# Pairing a minibinder with a charged strand

An exposed β-strand offers backbone hydrogen bonds to any strand that lines up beside it, but the partner must also suit the side chains around them. At this site on a zf-TFIIB domain-containing protein from Enterobacteriaceae, those include hydrophobic residues mixed with lysine and arginine, with a cluster of glutamates nearby. A binder has to accommodate both kinds of charge while covering the nonpolar surface between them.

Target sequence: MNEETKAHLHSQLVKLGDMIGDGLHLEPGGKWISSEYRKIARALGYSAPRKSHKRNPEGIKEIDRLMAQRVAEEECPSCKALLLEQTRSGSMTAACTRCGGRYKLLRRARVAAK

Starting minibinder: GPPEEEEFVLASHWDPRTRQLTLIVRRRGDPPRELVIRIRAESPAEARAAEREAYNLFPELARALLQ

The two are predicted to dock like this:
């Protein structure tokens, strides 16, 4: 398998993994996401994850609320532009519309200065 | 005087091609400061485990940027 094909498959794996992390594979009509992920992971020589947990609608709404606030305030970690957008409902992942970088916005806190 | 708190953010990116997880801890403000940590993660599951660890250690990582 050539390097161009591997890069393409890895790009697809990232997208499918992000959808799985968002719980989309658990929604009606979403089982193809897990199946395609496993197929691509196997083609690249990885062990594929087998199980996921259901996501509840209240958790999704809370994530969407927090992410709307986060992307309005936070710069892209790479290019520093204020151009982050949440990738989809229920995701903690944002994508920069300028550079295309994708980042999980894992945590934010205020810390006391000495 | 000025506010006694500084805001920090934690972000991550896992590149499945290189199998590198990049963790970014950034103090917002002027001047901004950041800590970039690069870790080998062979799978999405390993990347998620490392992200959870960083999430839990975030207060310590943020304090390192204050020094």
């Amino acid at each position: 398998m050539n390097e161009e094909t591997k890069a393409h498959l890895h790009s697809q794996l990232v997208k499918l993994g992000d959808m799985i992390g968002d719980g989309l594979h658990l929604e009606p009509g979403g089982k193809w996401i897990s199946s395609e992920y496993r197929k691509i992971a196997r083609a690249l020589g990885y062990s594929a994850p087998r199980k996921s947990h259901k996501r509840n609608p209240e958790g999704i709404k809370e994530i969407d609320r927090l992410m709307a606030q986060r992307v309005a305030e936070e710069e892209c970690p790479s290019c520093k532009a204020l151009l982050l957008e949440q990738t989809r409902s229920g995701s903690m992942t944002a994508a920069c519309t300028r550079c295309g970088g994708r980042y999980k916005l894992l945590r934010r806190a205020r810390v006391a200065a000495k | 005087g000025p506010p006694e708190e500084e805001e920090f953010v934690l972000a991550s990116h896992w590149d499945p091609r290189t199998r590198q997880l990049t963790l970014i801890v950034r103090r917002r403000g002027d001047p901004p400061r950041e800590l970039v940590i690069r870790i080998r993660a062979e799978s999405p599951a390993e990347a998620r485990a490392a992200e959870r660890e960083a999430y839990n250690l975030f207060p310590e990582l943020a304090r390192a940027l204050l020094q």

The starting design laid its first strand along the target's K104 to A113, with its helix alongside. All structures and outcomes here came from computational prediction, and none was measured in an experiment. Each round edited the best design so far and was compared with it.

## Round 1: E5L+A45F

The binder's E5, at the start of the first strand, lay against the target's R110 and V111, while A45 in the helix had no lasting contact. The modelled interface deteriorated sharply, and the edits were dropped. The variant could not be placed with confidence. Losing an acid beside an arginine may have hurt, as may the added bulk in the helix.

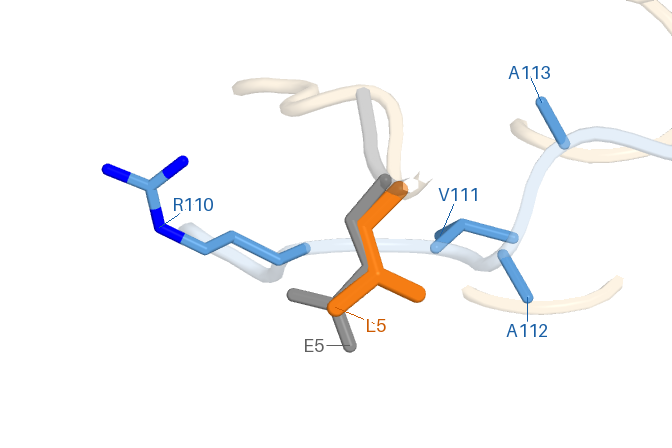
E5L near the target's R110 and V111, with the variant overlaid on the earlier pose, the old side chain gray, the new one orange and target residues blue. Dashes in these pictures mark polar contacts in a single prediction; the text goes by what most predictions agree on, which may be fewer bonds.

## Round 2: V9I+L10D

The binder's V9 touched the target's E74 and R108, and L10 met L106 and R107 through both backbone hydrogen bonds and side-chain contact. This variant was far less likely to bind, by the model, and was discarded. No reliable pose emerged. Aspartate seems the likelier culprit, since it favors strands poorly and would put a charge against the target's L106.

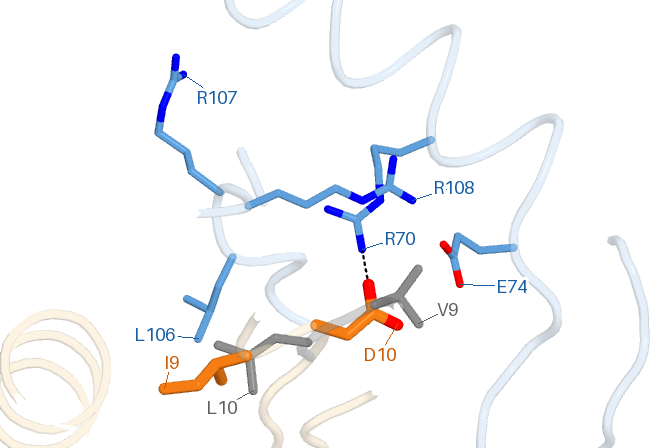
V9I+L10D with the target's E74, L106, R107 and R108.

## Round 3: A11M+H13R

In the same binder strand, A11 only grazed the target's P77 and Y103 to L106, while H13 rested against Y103. The modelled interaction got stronger, and both edits were kept. M11 reached the target's E74, P77 and L105, and R13 stayed against Y103. The binder's R26 and R28 also formed salt bridges with the target's E74. Methionine plausibly filled space that alanine had left empty, though it was not tested alone.

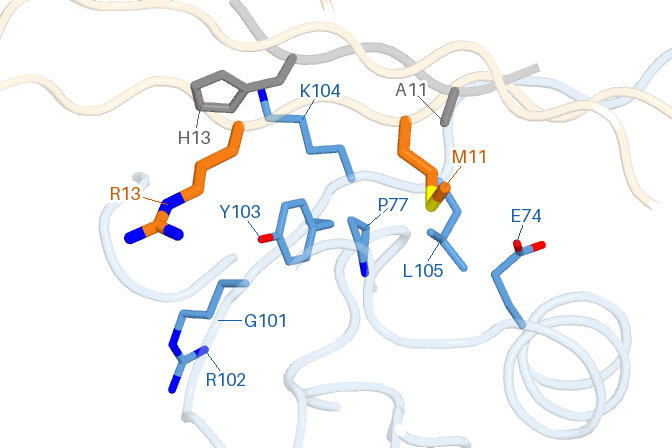
A11M+H13R among the target's E74, P77, Y103 and L105.

## Round 4: E5R+M11W

The binder's E5 lay against the target's R110 and V111, and M11 against E74, P77 and L105. The result was expected to be a weaker binder and was set aside. W11 touched more of the target, including M67 and A94, but the pose shifted, and R5 retained only R110. Tryptophan may have been too large for the original fit, and R5 brought positive charge beside a target arginine.

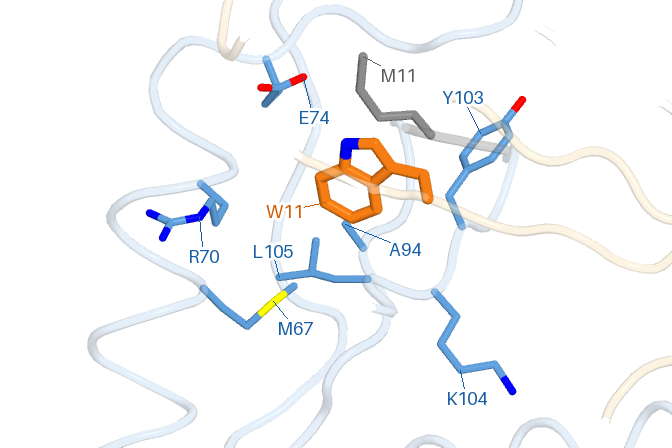
M11W with the target's M67, E74, A94, Y103 and L105.

## Round 5: S12V+R26I

The binder's S12 made a backbone hydrogen bond with the target's K104. R26, in the second strand, formed a salt bridge with the target's E74 and a hydrogen bond to the backbone of E75. The modelled interface deteriorated badly, so neither edit survived. V12 kept its backbone bond and added contact with the target's K104 and L106, but I26 lost touch with the target. Removing the arginine from the acidic loop probably cost more than valine could supply.

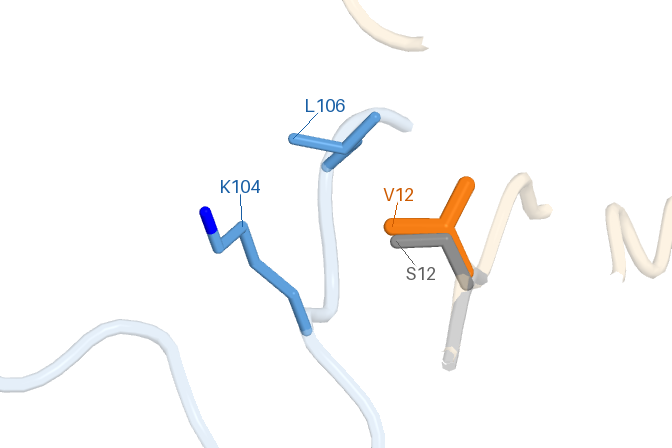
S12V beside the target's K104 and L106, with the old binder overlaid on the new pose.

## Round 6: F8L+R63T

The binder's F8 paired through its backbone with the target's A109 and covered V111, which R63 in the helix just brushed. The modelled interaction got weaker, and the edits were left behind. L8 kept both of the old contacts, while T63 made no steady one. Two smaller side chains may have covered the target's V111 less well.

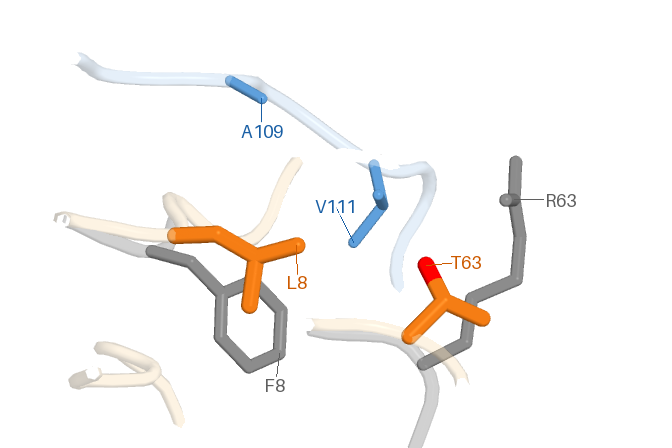
F8L+R63T near the target's A109 and V111.

## Round 7: F8L+E34A

The same edit at the binder's F8, beside the target's A109 and V111, now came with one at E34, a third-strand residue salt-bridged to the target's K80. By the model, this variant was less likely to bind, and it was not kept. L8 held its contacts, but A34 lost the salt bridge. Two setbacks sharing F8L cast suspicion on leucine, although each had another possible cause.

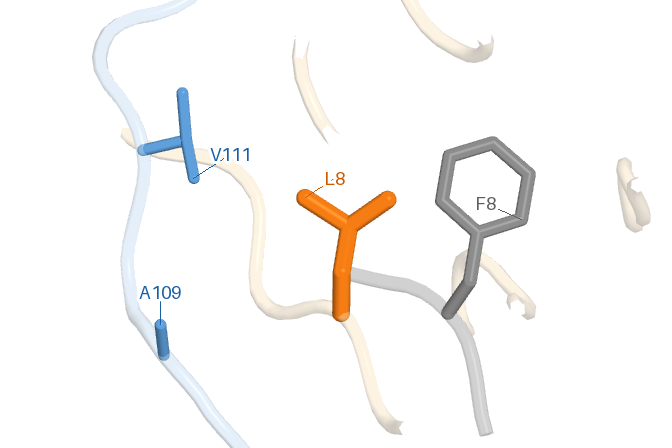
F8L beside the target's A109 and V111.

## Round 8: G29T+L66Q

The binder's G29 sat in a loop without steady target contact, and L66, at the end of the helix, touched the target's A113. The modelled interface improved, making this the best design so far. T29 still had no regular partner, but Q66 hydrogen-bonded to the backbone of the target's A112. An amide may suit that exposed backbone better than leucine, though an effect of threonine on the loop cannot be excluded.

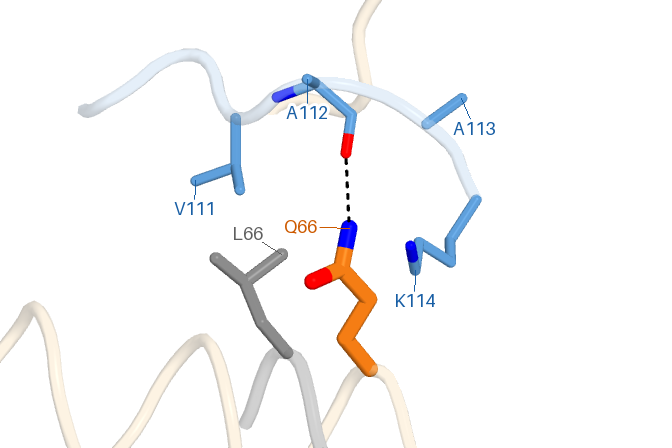
L66Q beside the target's V111 to K114.

## Round 9: V9T+R13H

The binder's V9 lay against the target's E74 and R108, and R13 against Y103. The modelled interaction was essentially unchanged, and the edits were not adopted. T9 kept valine's contacts and added a hydrogen bond to the target's E74, while H13 touched Y103 and bonded to the backbone of R102. Threonine's valine-like shape probably preserved the fit. Restoring histidine at no evident cost also hinted that methionine had mattered more in round 3.

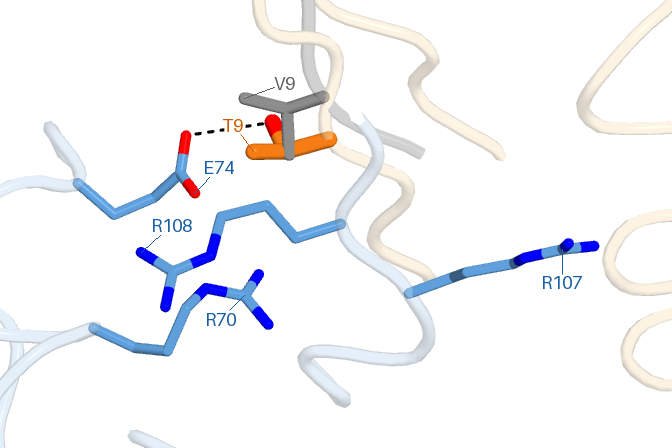
V9T near the target's E74 and R108.

## Round 10: R26Q+E51H

The binder's R26 engaged the target's E74 and E75, while E51 in the helix touched L106 and formed a salt bridge with K104. This variant was expected to be a much weaker binder and was dropped. The model found no dependable arrangement for the complex. Both edits removed a charge that complemented the target, a plausible cause that fits round 5, but their shares could not be separated.

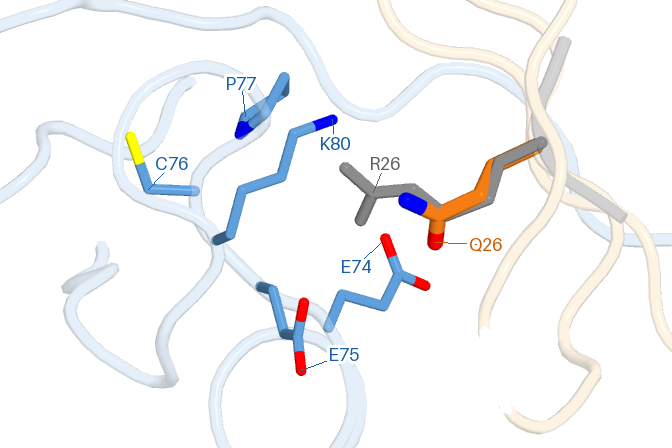
R26Q beside the target's E74, E75 and K80.

## Round 11: E7D+R13N

The binder's E7 formed salt bridges with the target's R108 and R110, although it also lay near the like-charged E73. R13 rested against the target's Y103. The modelled interface held about level, so the best design so far stood. D7 kept the bridge to the target's R108, and N13 touched Y103 and bonded to the backbone of R102. A shorter acid apparently sufficed at position 7, and position 13 again looked permissive.

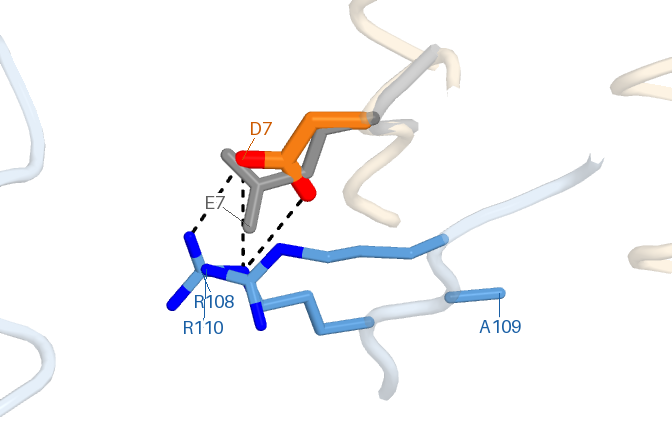
E7D near the target's R108 and R110, with the old binder overlaid on the new pose.

## Round 12: E7R+D15F

The binder's E7 bridged the target's R108 and R110, whereas D15, at the end of the first strand, had no consistent contact. Binding became far less likely, by the model, and the edits were discarded. The pose was too uncertain to assign contacts. Placing arginine between target arginines probably turned attraction into repulsion, though F15 may have contributed.

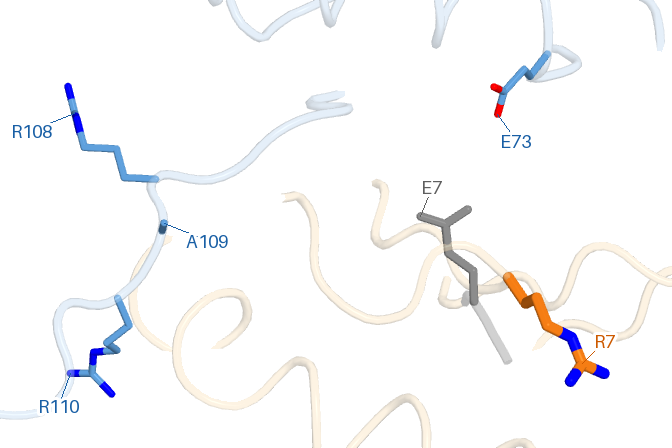
E7R with the target's E73, R108 and R110.

## Round 13: E6D+F8M

The binder's E6 paired with the backbone of the target's V111 and touched A113, while F8 paired with A109 and covered V111. The modelled interaction weakened, and neither edit was retained. D6 and M8 kept all those contacts, so the contacts do not explain the decline. Every variant lacking F8 had now lost ground, suggesting a preference for its ring, although aspartate could also have unsettled the strand.

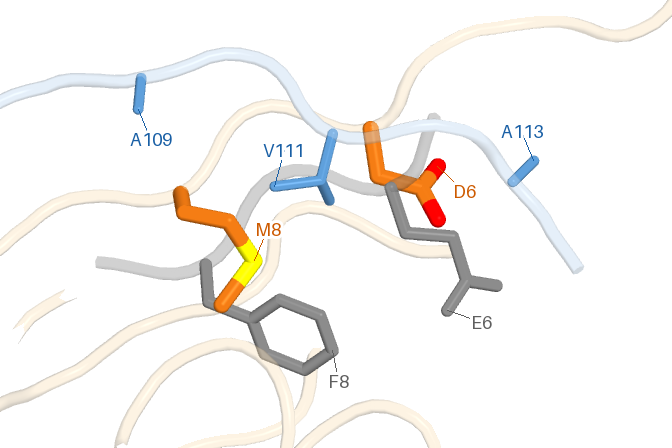
E6D+F8M along the target's A109, V111 and A113.

## Round 14: R28Y

The binder's R28, in the loop after the second strand, formed a salt bridge with the target's E74 and a hydrogen bond to the backbone of E73. With this single edit the modelled interface improved, and tyrosine was carried forward. Y28 hydrogen-bonded to the target's E75, and the binder's R26 gained a salt bridge to the same residue. The acidic loop may be better served by one arginine and a neutral donor than by two neighboring arginines.

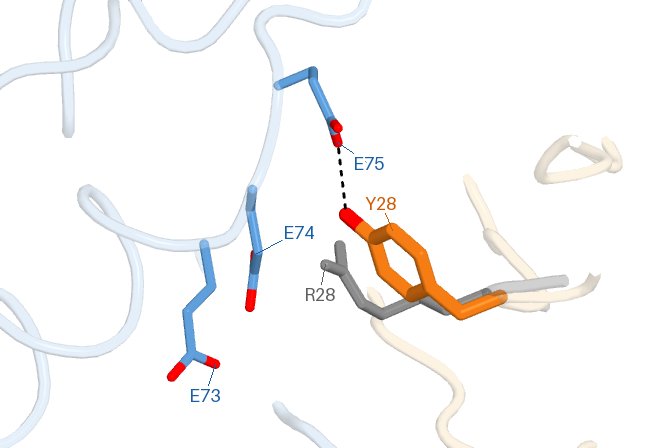
R28Y beside the target's E73, E74 and E75.

## Round 15: L10F

The binder's L10 made backbone hydrogen bonds with the target's L106 and R107, and its side chain met L106. The variant was expected to be a far weaker binder, so leucine stayed. F10 kept the backbone bonds and touched both target residues, but the binder's S12 lost contact with L106, and its E51 no longer lay against K104. The ring may have crowded its neighbors. Together with round 2, this suggested that both size and nonpolar character mattered here.

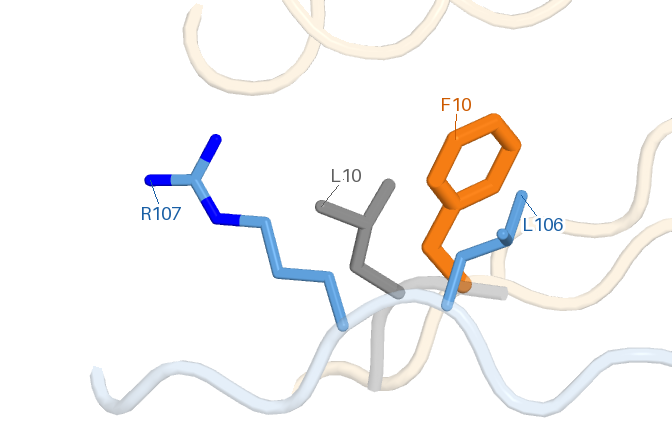
L10F against the target's L106 and R107.

## Round 16: E7N+V9L

The binder's E7 held salt bridges to the target's R108 and R110, and V9 touched E74 and R108. The modelled interface deteriorated, and the edits were set aside. L9 kept valine's partners, but N7 only skimmed the target's A109 and R110. Since similarly sized aspartate had been tolerated, the missing charge is the likelier explanation, though leucine may have shared the blame.

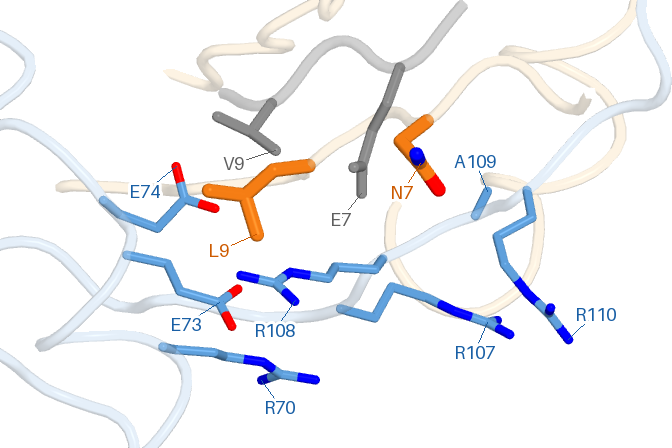
E7N+V9L near the target's E74, R108, A109 and R110.

## Round 17: W14I+R48W

The binder's W14 touched the target's W32, while R48 in the helix sat near the like-charged K104. The variant was about as likely to bind, by the model, and was not adopted. I14 met the target's M19, and W48 spread across Q12, K15, L16 and M19. Meanwhile, the binder's R26 lost its salt bridge and Y28 its hydrogen bond to the target's E75. Gains on the target's helix may have been offset at the acidic loop.

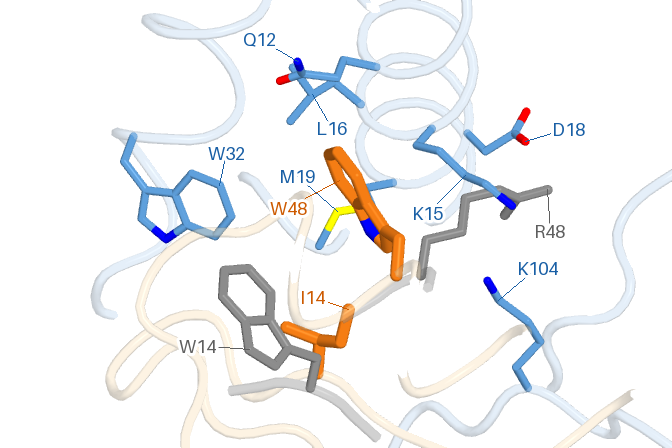
W14I+R48W with the target's K15, L16, M19, W32 and K104.

## What this target wants from a binder

The best design overall came from round 14 and carried A11M+H13R+R28Y+G29T+L66Q. Its modelled interface was confidently placed and much improved over the start.

Final sequence: GPPEEEEFVLMSRWDPRTRQLTLIVRRYTDPPRELVIRIRAESPAEARAAEREAYNLFPELARALQQ

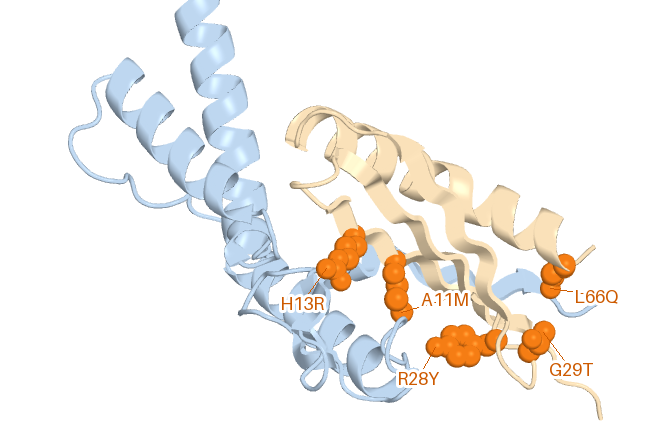
The final complex, with the target pale blue, the binder pale orange and side chains that differ from the start as orange spheres.

The predictions favor a binder whose residues 4 to 12 pair with the target's K104 to A113 backbone. Along that strand, they favor an acid at position 7 facing the target's R108 and R110, phenylalanine at 8 over V111, valine or threonine at 9, leucine at 10 against L106, and methionine at 11 reaching P77 and L105. Position 13 accepted several polar side chains.

Around the strand, the favored binder has R26 and Y28 at the target's acidic loop, E34 opposite its K80, E51 opposite its K104, and Q66 at its A112 backbone. The binder's Y55 and F58 also covered the target's L106 to A109, but were never varied.

The predictions argue against removing or reversing complementary charges, putting an acid at position 10, or forcing larger aromatic side chains into positions 10 and 11. Only R28Y and L10F were tested alone, so the other preferences remain inferences from combined edits.